The target was a bacterial protein of the SRPBCC family. Its binding site consisted mainly of helices and neighbouring loops, with hydrophobic side chains set among polar and charged ones.

Target sequence: MDDGYAHIASAQVRCGADEAFAYLTSLERMAAWNLNMSEIEIVENALARGVVTQTGTTVWVQVQADASTHTIHFFVGGFQDQLVPRIMIRVVSGECLGTTSEQCVVSMMAWRLESMDDERWCGLIAAHEHEILQIKTLLE

Starting minibinder, 63 residues: MRRLTPWERGSLAKLAEHLRALAARSRRPERMRELAEFVEEVLESGDGDAVYEILRRYREIVE

Backbone model:
């Protein structure tokens, strides 16, 4: 559901939450599932540079992960000193949800920038719907 | 027919590459290759109305 402010895409993944969290924190692995960022180069342990697939313009991503909550914030922007945390992934163990520790739910959230027109926003949320399925495929 | 936007075209092109790379790891590798081919056909036609069908088929494959 798109309310014009934020969007969440989720999937059940048949692997443990620690494994999913570790995979999704890795910038080296991001190219396998990310649809909007191309030519990804790891600049530092938690920082990558690439291009927006559609425009070829520079984009930076910095990862800030919290293992205690299995929460991963992606700080994103066109300039390294102007990154904002508008994309998040959270992993919740099935054990926490009344199923088993051998599965988890992965949720990807995006917050809409004021500057995004409808085409840009709709493209982003559609990409996230496909990305969550790629993540499920990669981890199972 | 609604036409694909530039954002959709970029994302779908990468999706087709990813689907082909992931197919061997899928529980349904032939279905995933068929989906990749469908995505490529949608890219050629520019048919934006097919984007929902791509997502529907992908969900079915991974369930």
């Amino acid at each position: 559901m798109d309310d014009g402010y934020a969007h969440i895409a989720s999937a059940q993944v048949r692997c443990g939450a620690d494994e999913a969290f570790a995979y999704l924190t890795s910038l080296e692995r991001m190219a396998a599932w990310n649809l909007n960022m191309s030519e990804i180069e790891i600049v530092e342990n938690a920082l990558a540079r690439g291009v927006v697939t559609q425009t070829g313009t520079t984009v930076w991503v910095q990862v800030q992960a919290d293992a205690s909550t299995h929460t991963i914030h992606f700080f994103v922007g066109g300039f390294q000193d102007q990154l904002v945390p508008r994309i998040m992934i959270r992993v919740v163990s099935g054990e926490c949800l009344g199923t088993t520790s051998e599965q988890c739910v992965v949720s990807m959230m995006a917050w809409r920038l004021e500057s995004m027109d409808d085409e840009r926003w709709c493209g982003l949320i559609a990409a996230h719907e496909h990305e969550i399925l790629q993540i499920k495929t990669l981890l199972e | 027919m609604r036409r694909l936007t530039p954002w959709e075209r970029g994302s779908l092109a990468k999706l087709a590459e990813h689907l082909r790379a992931l197919a061997a790891r899928s529980r349904r590798p032939e279905r995933m290759r068929e989906l990749a081919e469908f995505v490529e056909e949608v890219l050629e036609s520019g048919d934006g109305d097919a984007v929902y069908e791509i997502l529907r088929r992908y969900r079915e494959i991974v369930e």

The binder met this site mainly through its first and third helices. Each candidate carried one or two swaps made on the template, meaning the best design so far. All structures and outcomes here were computed with a structural model, so they are plausible predictions that no measurement has confirmed.

## Candidate 1

Gly10His/Arg25Tyr was predicted to impair binding severely. In helix 1, histidine pressed against target Thr53 and Gln54, which glycine had only grazed. Tyrosine lost the arginine's packing and hydrogen bond with target Leu138. Either crowding at position 10 or the lost contacts could have been responsible, and the starting design remained the template.

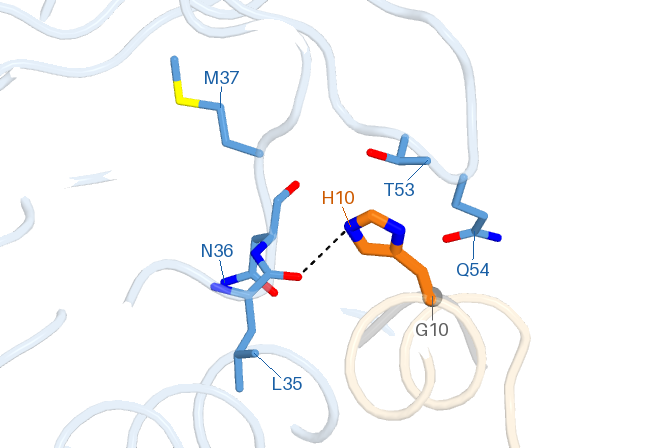
Gly10His, with the old residue in gray, the new in orange, and target residues including Leu35, Thr53 and Gln54 in blue. Here and below, any dashes link polar atoms that lie close in one sampled model; the discussion ignores those that don't recur across predictions.

## Candidate 2

Glu63Asp was predicted to be tolerated, without benefit. The binder's last residue kept its charge and traded a marginal contact with target Arg14 for one with target Lys136. Binder Arg25 also lost its hydrogen bond to the target, at no evident cost. The swap was not kept.

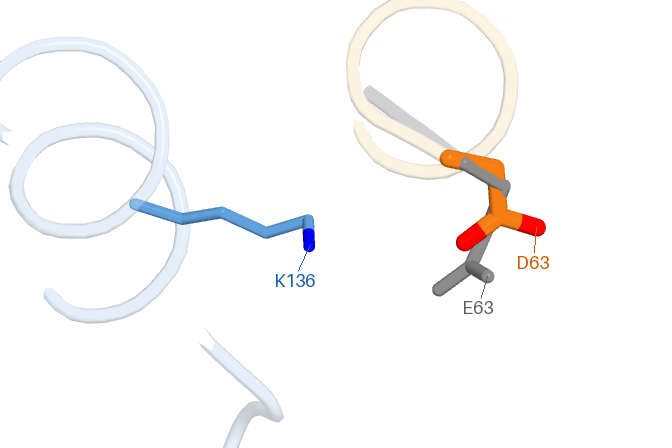
Glu63Asp beside target Lys136.

## Candidate 3

Thr5Arg/Leu22Asn came out level in the prediction, leaving the template unchanged. Arginine, in the loop before helix 1, added a salt bridge to target Glu119. Within that helix, leucine had lain against target Gln134, Thr137 and Leu138, whereas the polar asparagine retained only Thr137. A gain and a loss may have cancelled, or both may have mattered little.

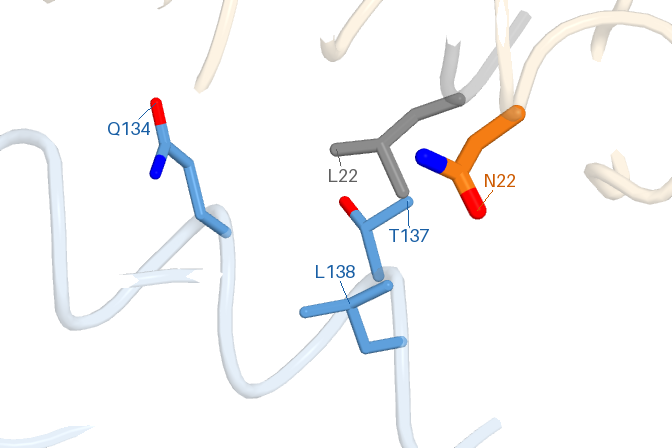
Leu22Asn with target Gln134, Thr137 and Leu138.

## Candidate 4

Lys14Asn/Arg25Gln left predicted binding about the same and was not adopted. Lys14 in helix 1 had rested on target Leu35 and Thr53 and hydrogen-bonded to Ser38. Asparagine bonded instead to Thr53 and the Leu35 backbone, suggesting that these target loops accepted alternative polar partners. Binder Gln25 made no lasting contact.

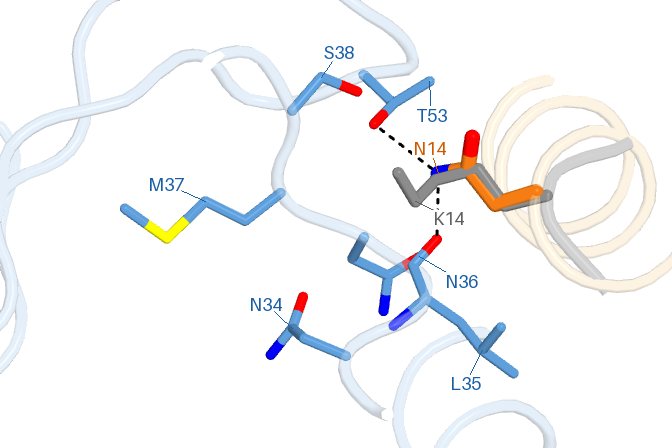
Lys14Asn among target Leu35, Ser38 and Thr53.

## Candidate 5

Trp7Ser/Lys14Gln came out far behind in the prediction and was discarded. Early in helix 1, tryptophan had spread its broad ring across target Val52, Gln54, Thr55, Glu119 and Arg120, while serine reached only Gln54. Glutamine found hydrogen bonds to target Thr53 and the Asn34 backbone. The lost ring therefore seemed the likelier cause, although the paired swaps left this uncertain.

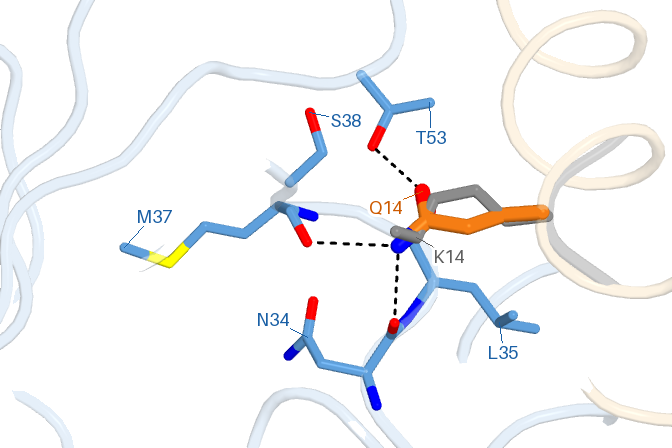
Lys14Gln near target Asn34, Leu35 and Thr53.

## Candidate 6

Ile54Leu/Leu55Arg was predicted to improve binding. In helix 3, Leu54 settled against target His130, which isoleucine had hardly reached. Arg55 preserved the old leucine's packing on target Glu129 and His130, and the backbone of binder Val62 and Glu63 gained hydrogen bonds to target Arg14. Leucine's different branching may have fitted better, and a positive charge may have suited the nearby glutamate. Neither swap was tested alone, and both entered the template.

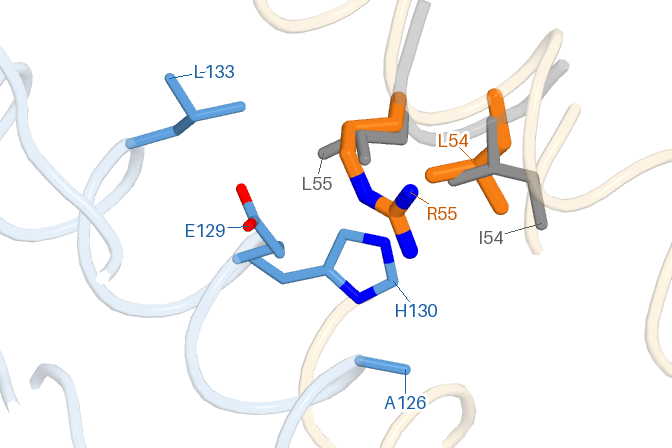
Ile54Leu/Leu55Arg facing target Glu129, His130 and Leu133.

## Candidate 7

Trp7Tyr/Leu12Met diminished predicted binding, so the template stood. Tyrosine held on to target Gln54 and Arg120 and added Gly123, but gave up Val52, Thr55 and Glu119. Further along helix 1, methionine lost the leucine's faint contact with target His130. A single aromatic ring may have been too small to replace tryptophan, though Met12 could have shared the blame.

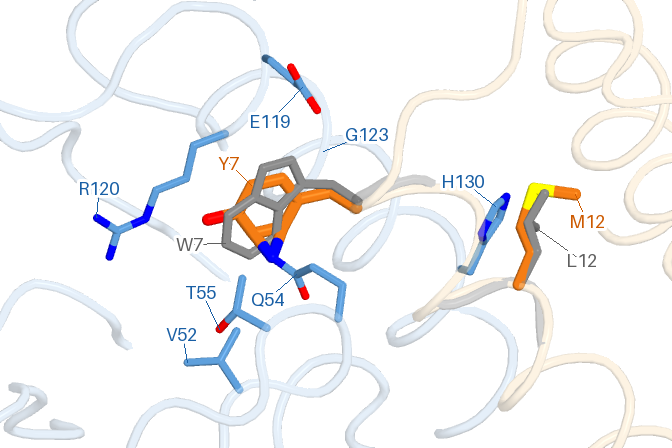
Trp7Tyr/Leu12Met with target residues including Gln54, Arg120, Gly123 and His130.

## Candidate 8

Pro6Val came out ahead in the prediction and was carried forward. At the start of helix 1, proline had leaned on target Gln54, while valine only brushed it, and binder Trp7 lost contact with target Val52. These contacts did not explain the gain. One possibility was that removing proline's rigid ring let the helix begin in a more favorable shape.

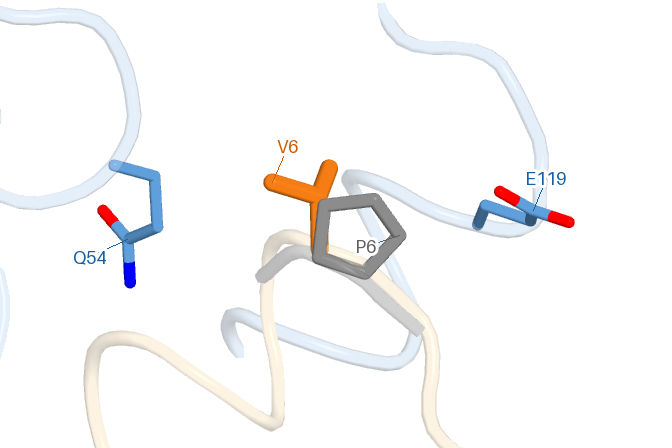
Pro6Val near target Gln54 and Glu119.

## Candidate 9

Val51Ala/Val62Thr was predicted to be highly damaging and was dropped. In helix 3, alanine lost a glancing contact with target His130, while threonine kept valine's packing on target Lys136 and its backbone bond to target Arg14. Such small changes hardly accounted for the result. Both swaps reduced hydrophobic surface, which might have loosened the binder's own helical packing.

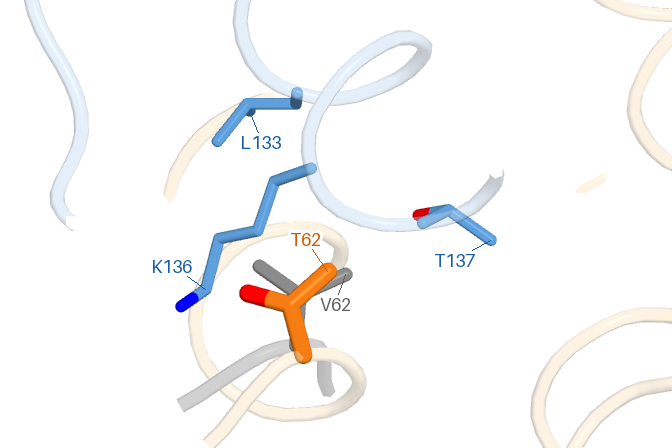
Val62Thr beside target Leu133, Lys136 and Thr137.

## Candidate 10

Glu63Gln made no appreciable difference to predicted binding and was not retained. The now uncharged terminal side chain came with the loss of a backbone hydrogen bond to target Arg14, and the residue only skimmed target Arg14 and Lys136. As with aspartate earlier, its identity seemed to matter little.

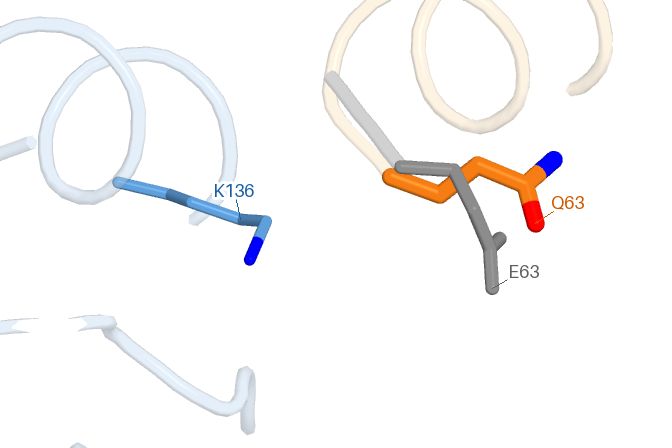
Glu63Gln beside target Lys136.

## Candidate 11

With Leu15Ala, the design fell behind in the prediction. From the middle of helix 1, leucine had spanned target Leu35, His130 and Gln134, but alanine reached only His130. This single swap suggested that leucine's bulk usefully filled the space between a target loop and helix. The template kept Leu15.

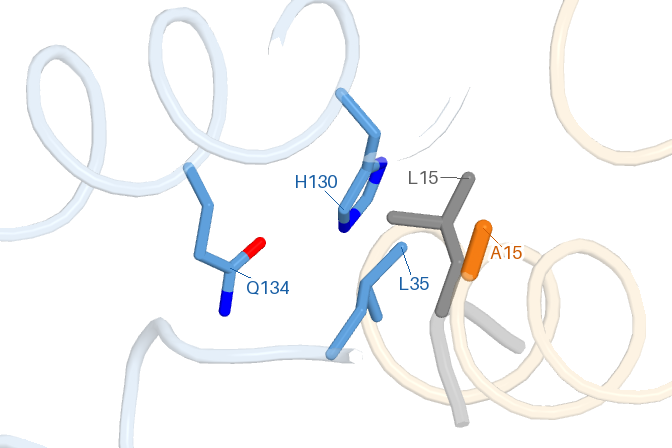
Leu15Ala with target Leu35, His130 and Gln134.

## Candidate 12

Leu22Met/Tyr58Phe was predicted to boost binding and became the template. In helix 1, methionine added target Gln134 to the leucine's contacts with Thr137 and Leu138, and binder Met32 in helix 2 also reached target Thr137. In helix 3, phenylalanine lay against target Leu133 and Gln134 just as tyrosine had. Either methionine's flexible reach or the removal of tyrosine's hydroxyl could have helped.

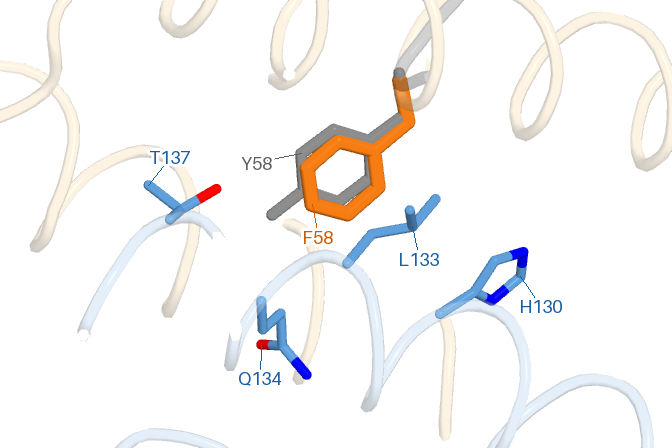
Tyr58Phe facing target His130, Leu133, Gln134 and Thr137.

## Candidate 13

The reversal Met22Leu was predicted to be tolerated, finishing level with the template. Leucine covered the same target residues, Gln134, Thr137 and Leu138, although binder Met32 lost its contact. This pointed to Tyr58Phe as the main source of the preceding gain, perhaps because a hydroxyl without a steady partner is costly to bury. Met22 stayed in the template.

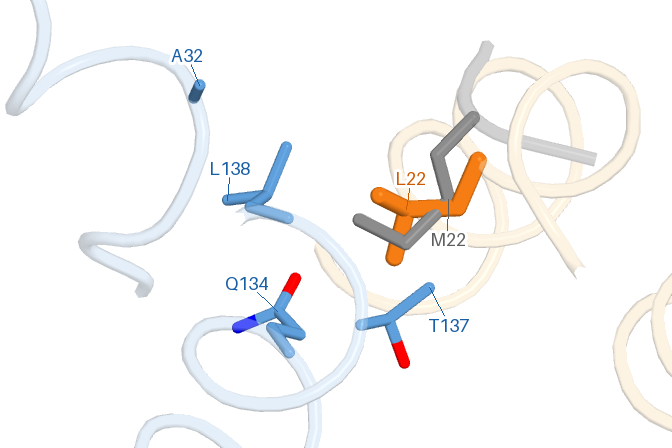
Met22Leu among target Ala32, Gln134, Thr137 and Leu138.

## Candidate 14

Ser11Ala/Leu15Phe sharply impaired predicted binding and was set aside. Both helix 1 positions had packed against target Leu35. Alanine now merely grazed it, and phenylalanine kept only target His130 and Gln134. Binder Leu54 also lost its packing on target His130, and Arg55 its hydrogen bond to that residue. The larger ring may have disturbed this cluster, but its effect could not be separated from the loss of serine.

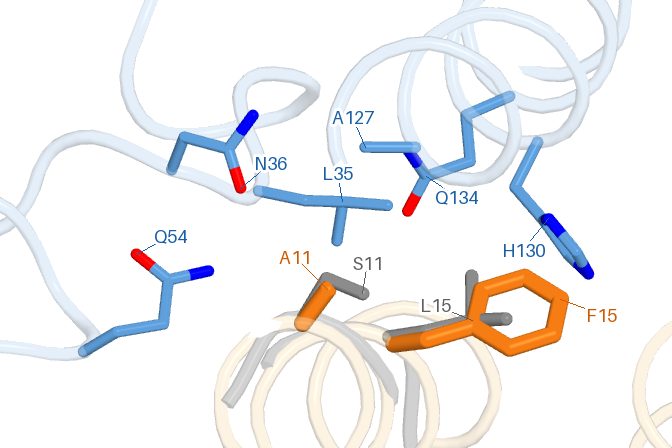
Ser11Ala/Leu15Phe with target residues including Leu35, His130 and Gln134.

## Candidate 15

Arg25Phe was neutral in the prediction and was not taken up. Late in helix 1, arginine had only a slight contact with target Leu138, and phenylalanine had none that persisted. Since this position had accepted both glutamine and an aromatic ring, Gly10His became the likelier cause of the first candidate's setback.

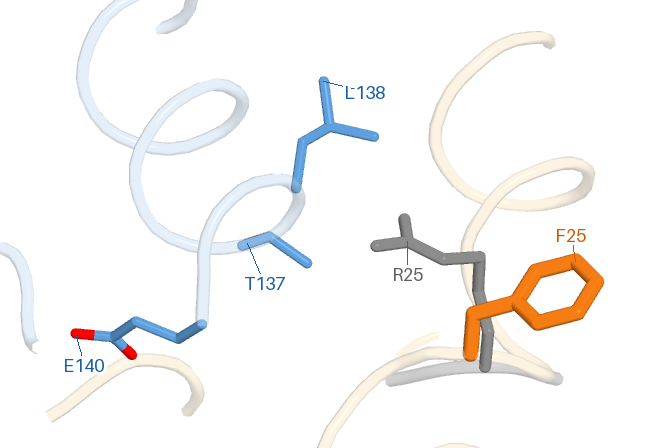
Arg25Phe near target Thr137, Leu138 and Glu140.

## Candidate 16

Trp7Ser/Arg59Asn was predicted to diminish binding greatly and was rejected. Tryptophan had covered target Gln54, Thr55, Glu119 and Arg120, while Arg59 in helix 3 had formed a salt bridge with target Glu129 and rested on Leu133. The candidate could not be placed reliably on the target, so its new contacts were unknown. Shortening both side chains plausibly removed an anchor from each helix.

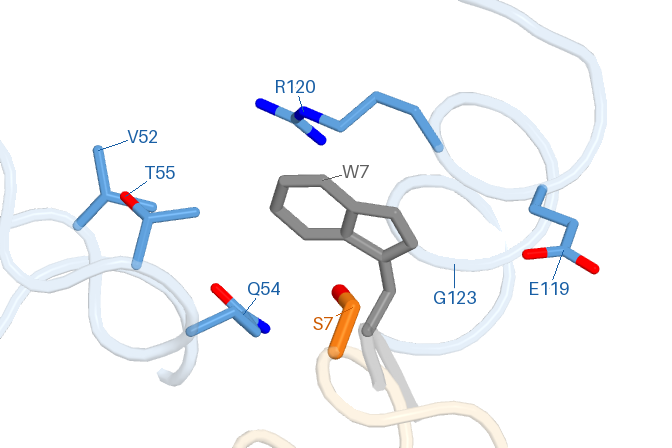
Trp7Ser, laid onto the earlier design's pose, with target residues including Gln54, Thr55, Glu119 and Arg120.

## What the predictions favored

The best design was candidate 12, which came out far ahead of the start in the prediction and had a confidently modelled interface. It carried Pro6Val/Leu22Met/Ile54Leu/Leu55Arg/Tyr58Phe.

Final sequence: MRRLTVWERGSLAKLAEHLRAMAARSRRPERMRELAEFVEEVLESGDGDAVYELRRRFREIVE

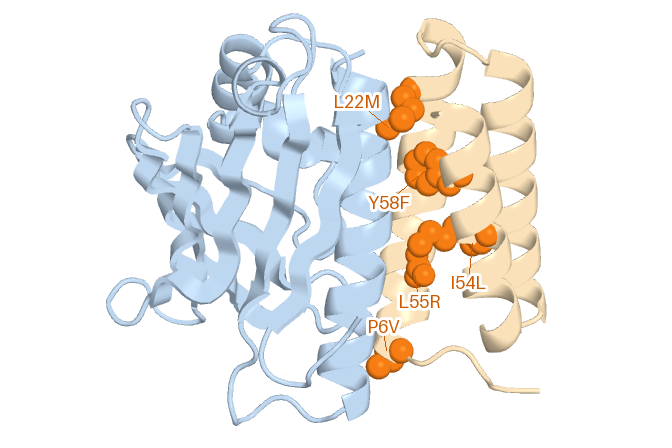
The final complex, with the target in pale blue, the binder in pale orange and side chains that differ from the start as orange spheres.

On binder helix 1, the predictions favored a broad tryptophan at position 7 and a medium-sized hydrophobic leucine at 15, with valine preferred to proline at 6. Binder His18 hydrogen-bonded to target Gln134 and the backbone of Ala31 and Ala32, but was never varied. On helix 3, they favored Leu54 together with Arg55 against target His130, and a hydroxyl-free aromatic ring at 58 against target Leu133 and Gln134. Binder Arg59 supplied a positive partner for target Glu129, though its contribution was not isolated.

Binder positions 14, 22, 25 and 63 appeared more forgiving. The predictions argued most consistently against shrinking Trp7 or changing the size of Leu15. Less certainly, since the evidence came from paired swaps, they also argued against adding bulk at Gly10 and against making Val51 and Val62 smaller or more polar.